A surface that mixes greasy side chains with charged ones sets a binder two tasks at once: it must cover the hydrocarbon while leaving each nearby charge either a partner or a route to water. The site considered here, on ATP synthase subunit delta from Bacillota, is such a surface, and it is mostly helical.

The target sequence: MAARELLSARYAQALFALSRDQRLVDKVQADLDEFANLLETTELPKLFLHPNVQRDVKKALVDKVGVGFSALTLDFFKLLIDKRREAAAKGIIRLYKGLASAERGEVYASVVSARKLASKEATELSARLGGGNKKVLIDERVETSLLGGMIVRVGNKIYDGSVAGRLSRLKHHLTQAQVRITEVKDIAP

The starting design, a helical minibinder of 66 residues: MSEEEFDEEEEKELEKMFEEYEKEMAKYGDESKKLLKELRKKFKTMSLEDKFVVVVALYIFLRRLQ

Folding the sequences together gives this model.
């Protein structure tokens, strides 16, 4: 689905540009990390994402949970509220972290797997993604509905190690000798 | 909805937001009016990504004035 990803990318890029201009890239990232944690671990999404909660109430909620956030972060969430784009917040946060990591010369990887990665698997994945000379940040999620394997996203590249993805990659490999997704070292279990 | 239809709708919304913020900024004097007229000319030819940055910046600027 391109439209929702494009929307999230544009907001993330705008926030990152303004953060960079104000030398707040790391501060905004810390604020976003805290907000994302609240979205995952508290009742925040029941109010923040609720279509019938008034905008002023959502803005007051952002001020309350965001004590200590930069004004840039707070105002950005209020913009999302005014535009009814609250549902894009998680995607925007993910894409912002990728932009910030790229600015620092780091590799940010989002990994979705059928089961939690073993410590050795996570270490091996980091080594392959970083090429031996870049710090790799892995954001792992477990989704038991996957048939098996894992999906790794780095920027706009997706390395699908699920059964469906492995079959599609094999078909492509048999018909093509050039650049392949599997050249990032096969990550499938 | 196609990506082009989505982009066209978002561009229309960004234009509308710019006009709203331009009107609010005009309350702060003639200097603000002049600057926004110049910015509007550039805004019309900006990429969608740059338009997003400008609108976000204007929103934040207005909130800090109030």
């Amino acid at each position: 689905m391109a439209a929702r990803e494009l929307l999230s990318a544009r907001y993330a890029q705008a926030l990152f540009a303004l953060s960079r201009d104000q030398r707040l890239v790391d501060k905004v990232q810390a604020d976003l990390d805290e907000f994302a944690n609240l979205l995952e671990t508290t009742e925040l999404p029941k109010l923040f994402l609720h279509p019938n909660v008034q905008r002023d109430v959502k803005k007051a909620l952002v001020d309350k949970v965001g004590v200590g956030f930069s004004a840039l972060t707070l105002d950005f969430f209020k913009l999302l509220i005014d535009k009814r784009r609250e549902a894009a917040a998680k995607g925007i946060i993910r894409l912002y972290k990728g932009l910030a990591s790229a600015e620092r010369g780091e590799v940010y990887a989002s990994v979705v797997s059928a089961r939690k990665l073993a410590s050795k698997e996570a270490t091996e994945l980091s080594a392959r993604l970083g090429g031996g000379n870049k710090k790799v940040l892995i954001d792992e999620r477990v989704e038991t509905s996957l048939l098996g394997g894992m999906i790794v996203r780095v920027g706009n590249k997706i390395y699908d190690g699920s059964v469906a993805g492995r079959l599609s990659r094999l078909k492509h490999h048999l018909t093509q000798a050039q650049v392949r997704i599997t050249e990032v070292k096969d990550i499938a279990p | 909805m196609s990506e082009e239809e989505f982009d066209e709708e978002e561009e229309k919304e960004l234009e509308k937001m710019f006009e709203e913020y331009e009107k609010e900024m005009a309350k702060y004097g003639d200097e603000s009016k002049k600057l926004l007229k110049e910015l509007r000319k550039k805004f019309k030819t900006m990429s969608l990504e740059d338009k997003f940055v400008v609108v976000v910046a204007l929103y934040i600027f207005l909130r800090r004035l109030q």

All structures and outcomes here are predictions from a model, untested by experiment. In each trial a script mutates the best design so far, called the reference, and a variant takes over that role only if it does better. Mutations are always in the binder.

Trial 1 makes E49→I and F52→P together in helix 3. The starting design cannot be placed reliably on the target, so the partners of its residues are unknown. Our calculations indicate that the pair disfavors complex formation, and the reference stays. The variant has no dependable pose either. Proline tends to disrupt helices, but its effect cannot be separated from the loss of the glutamate.

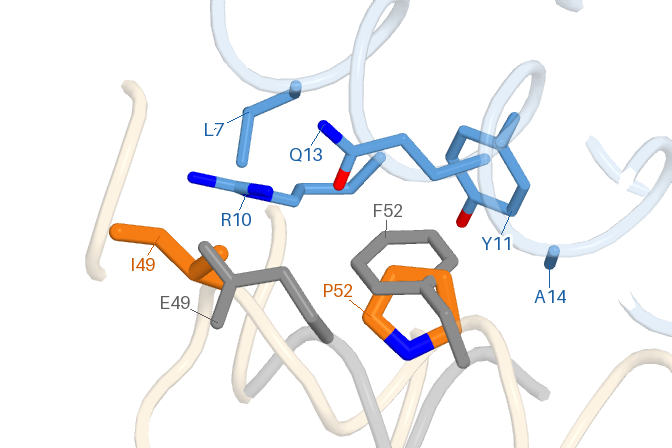
E49→I and F52→P near target L7, R10, Y11 and A14, with old side chains gray, new ones orange and target residues blue. Only one of the repeated predictions is pictured each time, with dashes for its possible hydrogen bonds; the text follows the consensus of the predictions, so the two can differ.

Trial 2 makes V56→I, enlarging a helix 3 residue of unknown contacts by one carbon. Of the two, reference and variant, neither is predicted to bind appreciably better, so valine stays. The variant does take a definite pose, with I56 against target Y11, L18 and L79. That hydrophobic patch seems to accept the extra carbon without rewarding it.

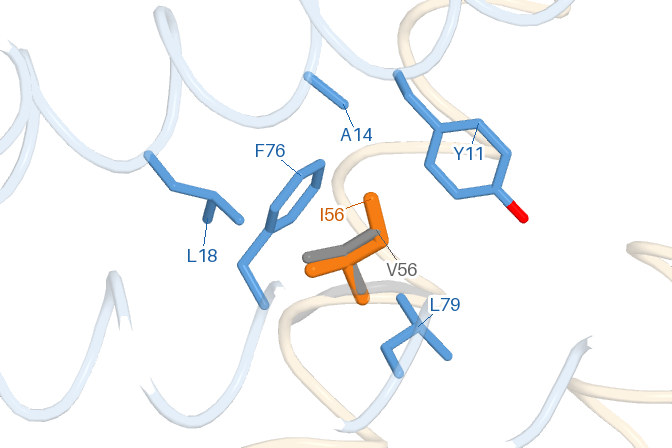
V56→I with target Y11, A14, L18, F76 and L79.

Trial 3 tries Y59→Q, also in helix 3, where the tyrosine has no assignable partners. Binding drops, per the model, and the mutation is discarded. Glutamine can still form hydrogen bonds but lacks the broad ring, which may matter, although the pose is too uncertain to tell.

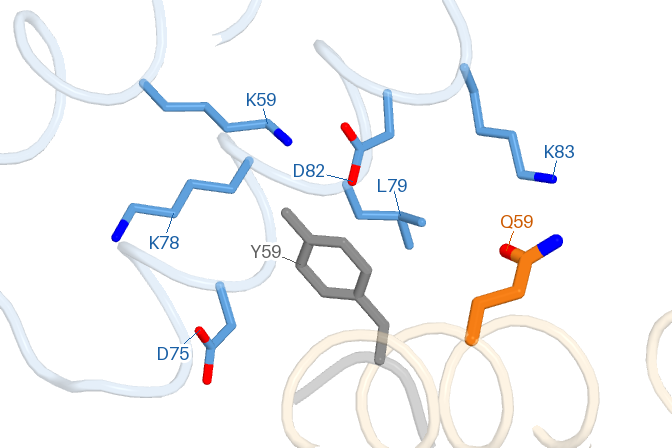
Y59→Q with target D75, K78, L79 and D82.

Trial 4 makes M17→R, putting a positive charge in helix 1 in place of a methionine with unknown contacts. The predicted binding verdict: worsened, so methionine stays. No trustworthy pose emerges. One possibility is that this position faces positive charge on the target.

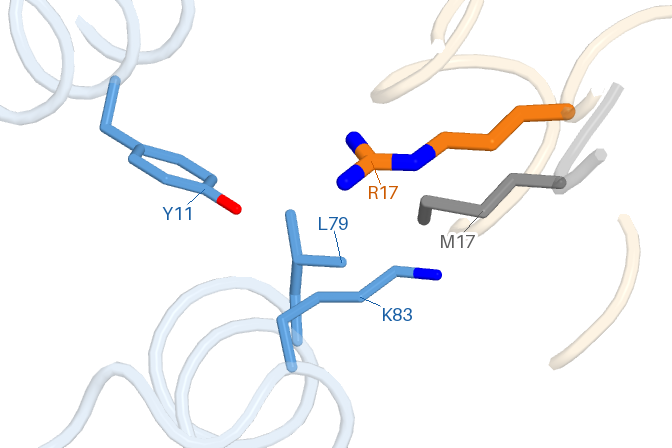
M17→R with target Y11, L79 and K83.

Trial 5 makes F52→I alone, with the phenylalanine's partners still undefined. Our calculations indicate that it disfavors the complex, and it is set aside. There are no reliable contacts to inspect, but since isoleucine is also greasy, hydrophobicity alone appears insufficient here.

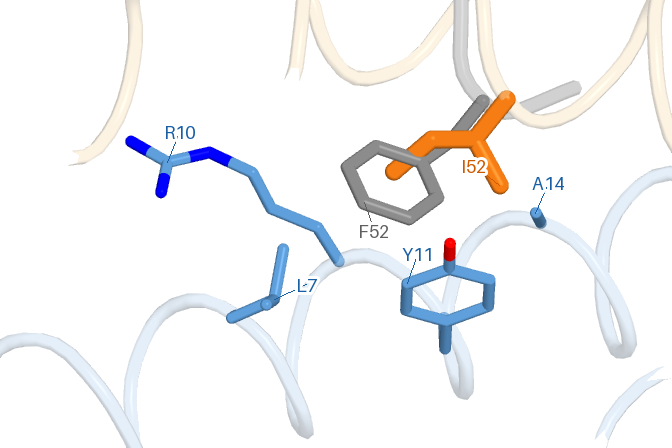
F52→I with target L7, R10, Y11 and A14.

Trial 6 makes F52→K, exchanging the same ring for a flexible, charged chain. Of the two designs, the better predicted binder is the reference. The variant's placement is again uncertain, though loss of the aromatic ring is a plausible cause shared with the earlier mutations at this position.

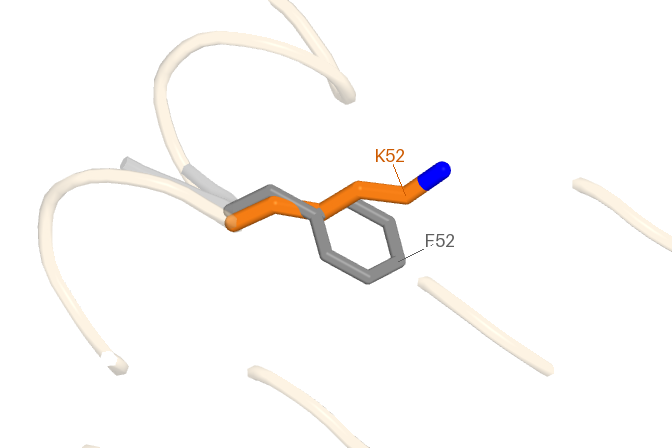
F52→K, with the old binder laid onto the new pose and no target residue near enough to draw.

Trial 7 tries Y59→S, shrinking the tyrosine, whose contacts remain unknown, to a short alcohol. Modelled binding falls, and tyrosine stays. Without a settled pose the reason is tentative, but serine and glutamine together suggest that a polar group cannot replace the ring's size and reach.

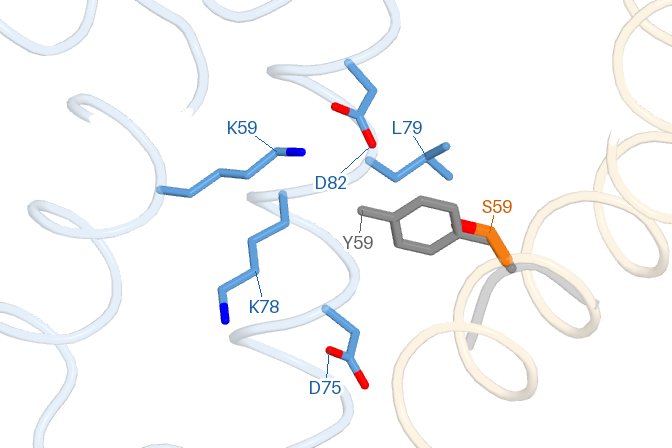
Y59→S with target D75, K78, L79 and D82.

Trial 8 makes M17→E, giving the unplaced methionine's position a negative charge. The computed binding verdict: improved, and this variant becomes the reference. It has a well-defined pose in which E17 forms a salt bridge with target K83. Charge complementarity would explain both results here, since a lysine that attracts glutamate should repel arginine.

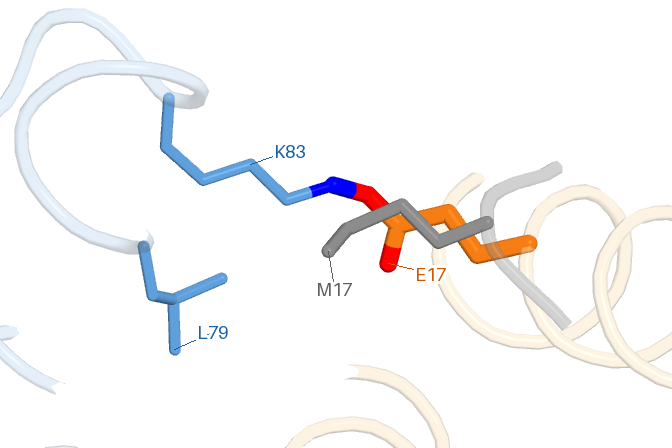
M17→E with target L79 and K83.

Trial 9 makes F52→L. In the new reference, the phenylalanine lies against target L7, R10 and Y11. Our calculations indicate that leucine disfavors complex formation, so it is not kept. L52 still touches R10 and Y11 but trades L7 for A14, while binder V56 loses its own contact with target A14. A flat ring probably fits this surface better than a branched chain does.

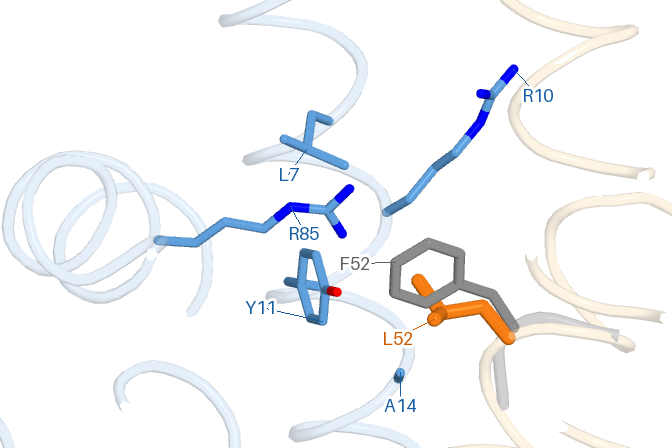
F52→L with target L7, R10, Y11 and A14.

Trial 10 makes M25→F in helix 1, where the methionine has no lasting contact with the target. Of the two, the variant is the better predicted binder, and it becomes the reference. F25 makes no lasting contact either, and binder V56 loses touch with target L18, so the contacts do not explain the gain. Firmer packing within the binder is one guess.

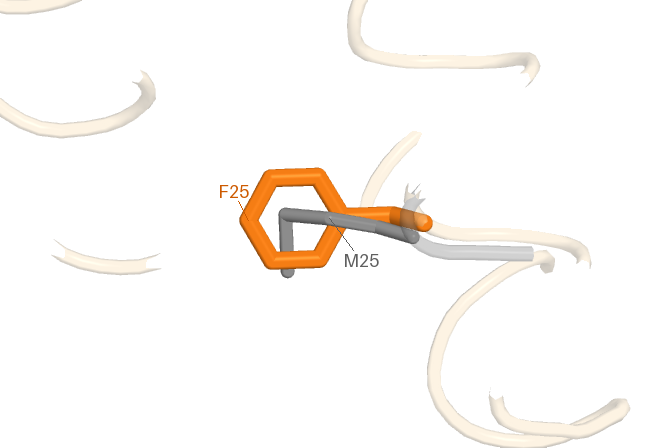
M25→F, with no target residue close enough to be shown.

Trial 11 tries E3→R with Y59→M. Binder E3 hydrogen-bonds to the backbone of target M1. Binder Y59 rests on target K78, L79 and D82, hydrogen-bonding to D82 and to the backbone of the other two. Binding drops sharply, per the model, and the reference stands. M59 touches target L79 and K83 but makes none of those hydrogen bonds. R3 meets target L6 and sits near the like charge of target R10, although binder E10 gains a salt bridge to that arginine. Lost hydrogen bonds and added repulsion could both contribute.

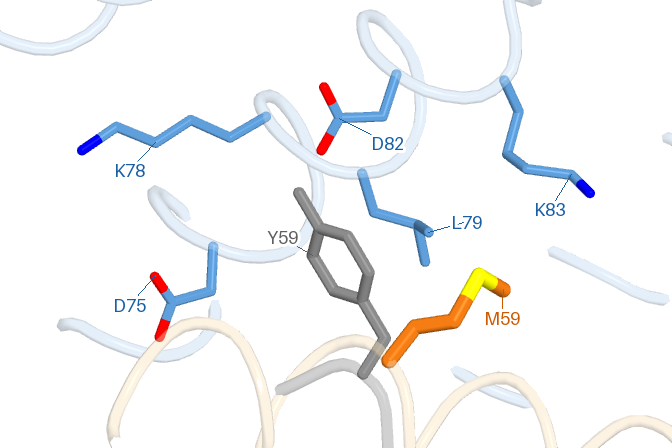
Y59→M with target K78, L79, D82 and K83.

Trial 12 combines E24→A in helix 1 with F61→K in helix 3. Neither old residue consistently touches the target. The predicted binding verdict: greatly improved, and both mutations are carried forward. A24 stays out of contact, whereas K61 lies along target V184, I187 and A188 and hydrogen-bonds to the backbone of K185 and I187. Binder F25 now reaches target I187 and A188, and binder S32 bonds to the A188 backbone, while binder A57 leaves target L18. Lysine plausibly secures the target's C-terminal tail, offering a hydrocarbon stem for packing and an amine for backbone carbonyls, but this trial cannot divide the credit between the mutations.

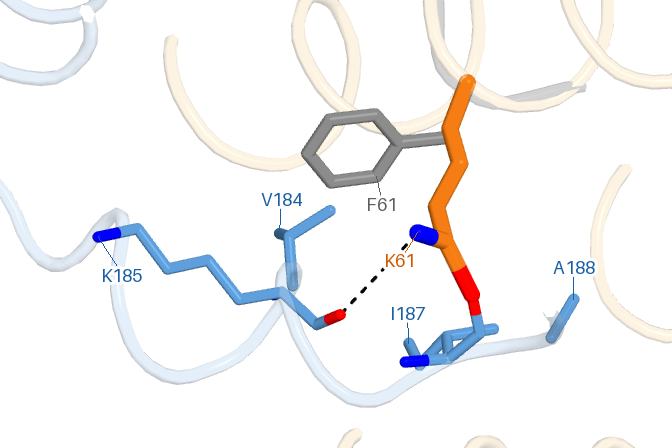
F61→K with target V184, K185, I187 and A188, the old binder laid onto the new pose.

Trial 13 pairs E3→D with M46→S. Binder E3 now leans on target L6, and M46, in a loop, on target R180. Our calculations indicate that the pair disfavors the complex, and neither is kept. D3 only grazes L6, and S46 has no steady partner. Binder F25 and S32 also lose the tail. Shortening the two side chains seems to cost more than is recovered elsewhere, where binder E10 pairs with target R10 and binder V53 reaches target A17 and L18.

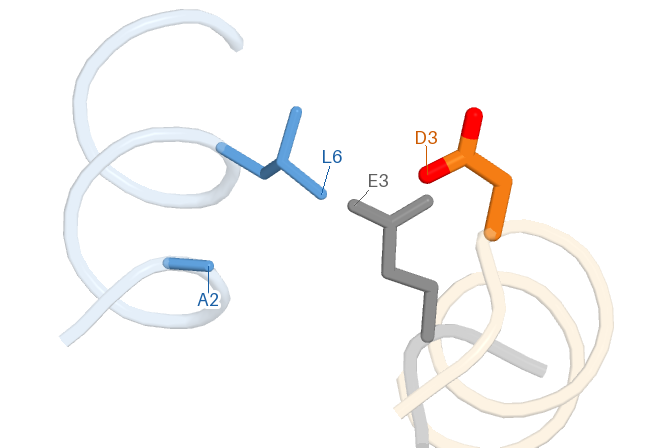
E3→D with target A2 and L6.

Trial 14 makes R63→K in helix 3. The arginine forms a salt bridge with target D75 and lies against target K78, close to the positive charges of both that lysine and target K59. Of the two designs, the reference is expected to bind better, and it remains. K63 pairs with target D82 instead, giving up D75 and the K78 packing while staying near K59. Charge is unchanged, so arginine's reach and broad guanidinium group probably make the difference.

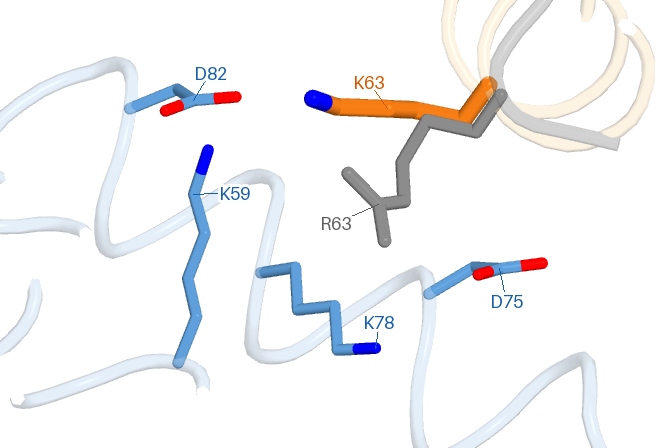
R63→K with target K59, D75, K78 and D82.

Trial 15 tries D7→H in helix 1 with L36→E in helix 2. Binder D7 forms a salt bridge with target R10, and L36 covers target I187. Modelled binding declines, and the reference stays. H7 merely brushes target L6 and R10, E36 has no stable contact, and the pose shifts. Binder E10 picks up target R10 and binder Y21 bonds to target K83, but F25 and S32 release the tail. The lost charge pair, the lost hydrophobic contact or both may be responsible.

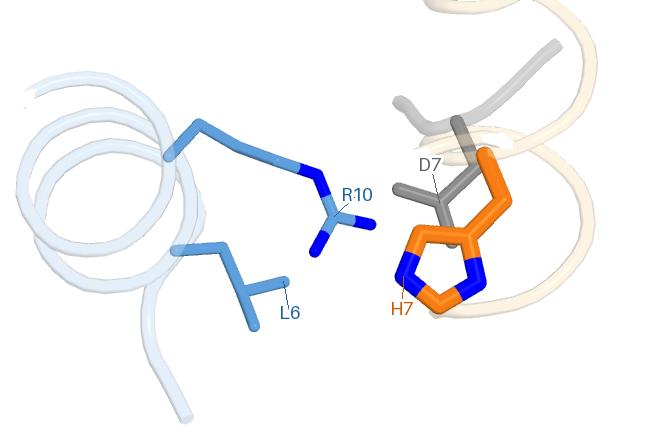
D7→H with target L6 and R10.

Trial 16 makes F52→Y, adding a hydroxyl to the ring that sits against target L7, R10 and Y11. The computed binding verdict: improved, and the variant becomes the reference. Y52 keeps all three partners, and binder V56 regains target L18. This fits a preference for an aromatic ring at position 52. No new hydrogen bond appears, so the hydroxyl's advantage is unclear, though it may subtly adjust how helix 3 sits.

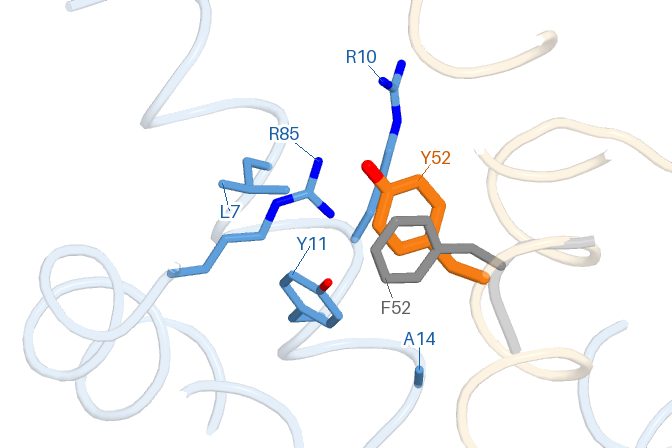
F52→Y with target L7, R10, Y11, A14 and R85.

Trial 17 makes F6→H and Y28→K in helix 1. Binder F6 covers target A3 and L6, while Y28 just skims target P189. Our calculations indicate that the pair disfavors complex formation, and it is dropped. H6 retains only a faint contact with A3, and K28 has no regular partner. Binder E10 switches from target R85 to R10, binder E49 loses its bridge to R10, and binder V53 leaves target I181. Weaker packing by the smaller, more polar histidine is a likely contributor, though it is not tested alone.

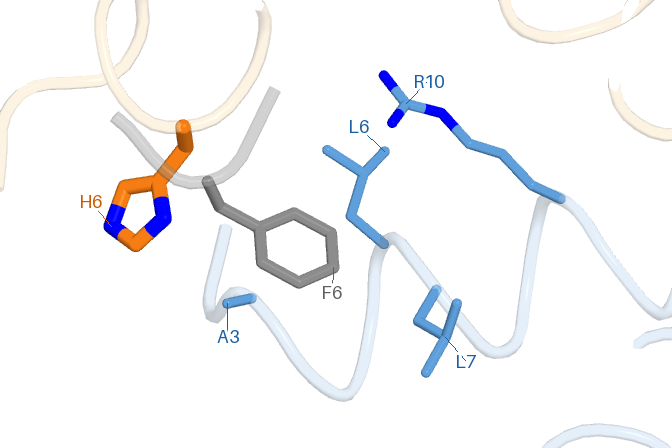
F6→H with target A3, L6, L7 and R10.

The best design overall is that of trial 16, carrying M17→E, E24→A, M25→F, F52→Y and F61→K. It is predicted to bind far better than the start, with a confidently modelled interface.

Its sequence: MSEEEFDEEEEKELEKEFEEYEKAFAKYGDESKKLLKELRKKFKTMSLEDKYVVVVALYIKLRRLQ

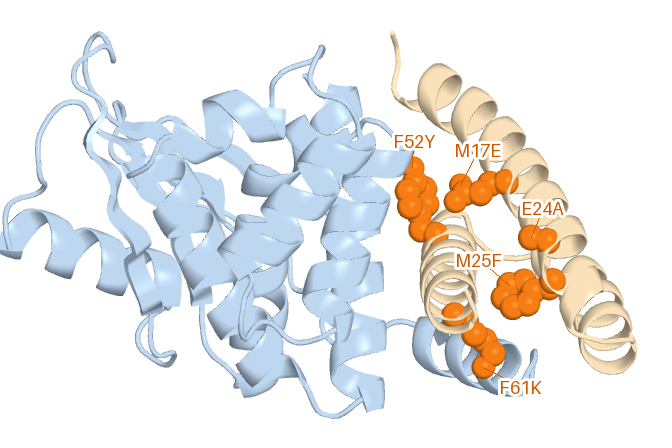
The whole final complex, with the target pale blue, the binder pale orange and side chains that differ from the start as orange spheres.

The predictions favor a binder whose helix 3 carries the center of the interface. Position 52 wants an aromatic ring, with tyrosine the best tried, against target L7, R10 and Y11. Valine at 56 suffices for the hydrophobic patch around target L18 and L79. Tyrosine at 59 supplies both packing and hydrogen bonds, and arginine at 63 reaches target D75.

Around this center, the models favor acidic binder residues facing the target's positive charges, most clearly E17 opposite K83, with D7 and E49 also meeting R10. Binder F6 and M46 add packing at the edges. The target's tail is held by binder F25, S32, L36 and K61, which combine hydrophobic contact with backbone hydrogen bonds, although the lysine's benefit is seen only alongside A24.

The predictions argue against nonaromatic residues at 52, giving up the tyrosine at 59, positive charge at 17 and lysine at 63. With less certainty, because those mutations come in pairs, they also discourage shortening E3, removing the charge of D7, or putting polar side chains at the packing positions 6, 36 and 46.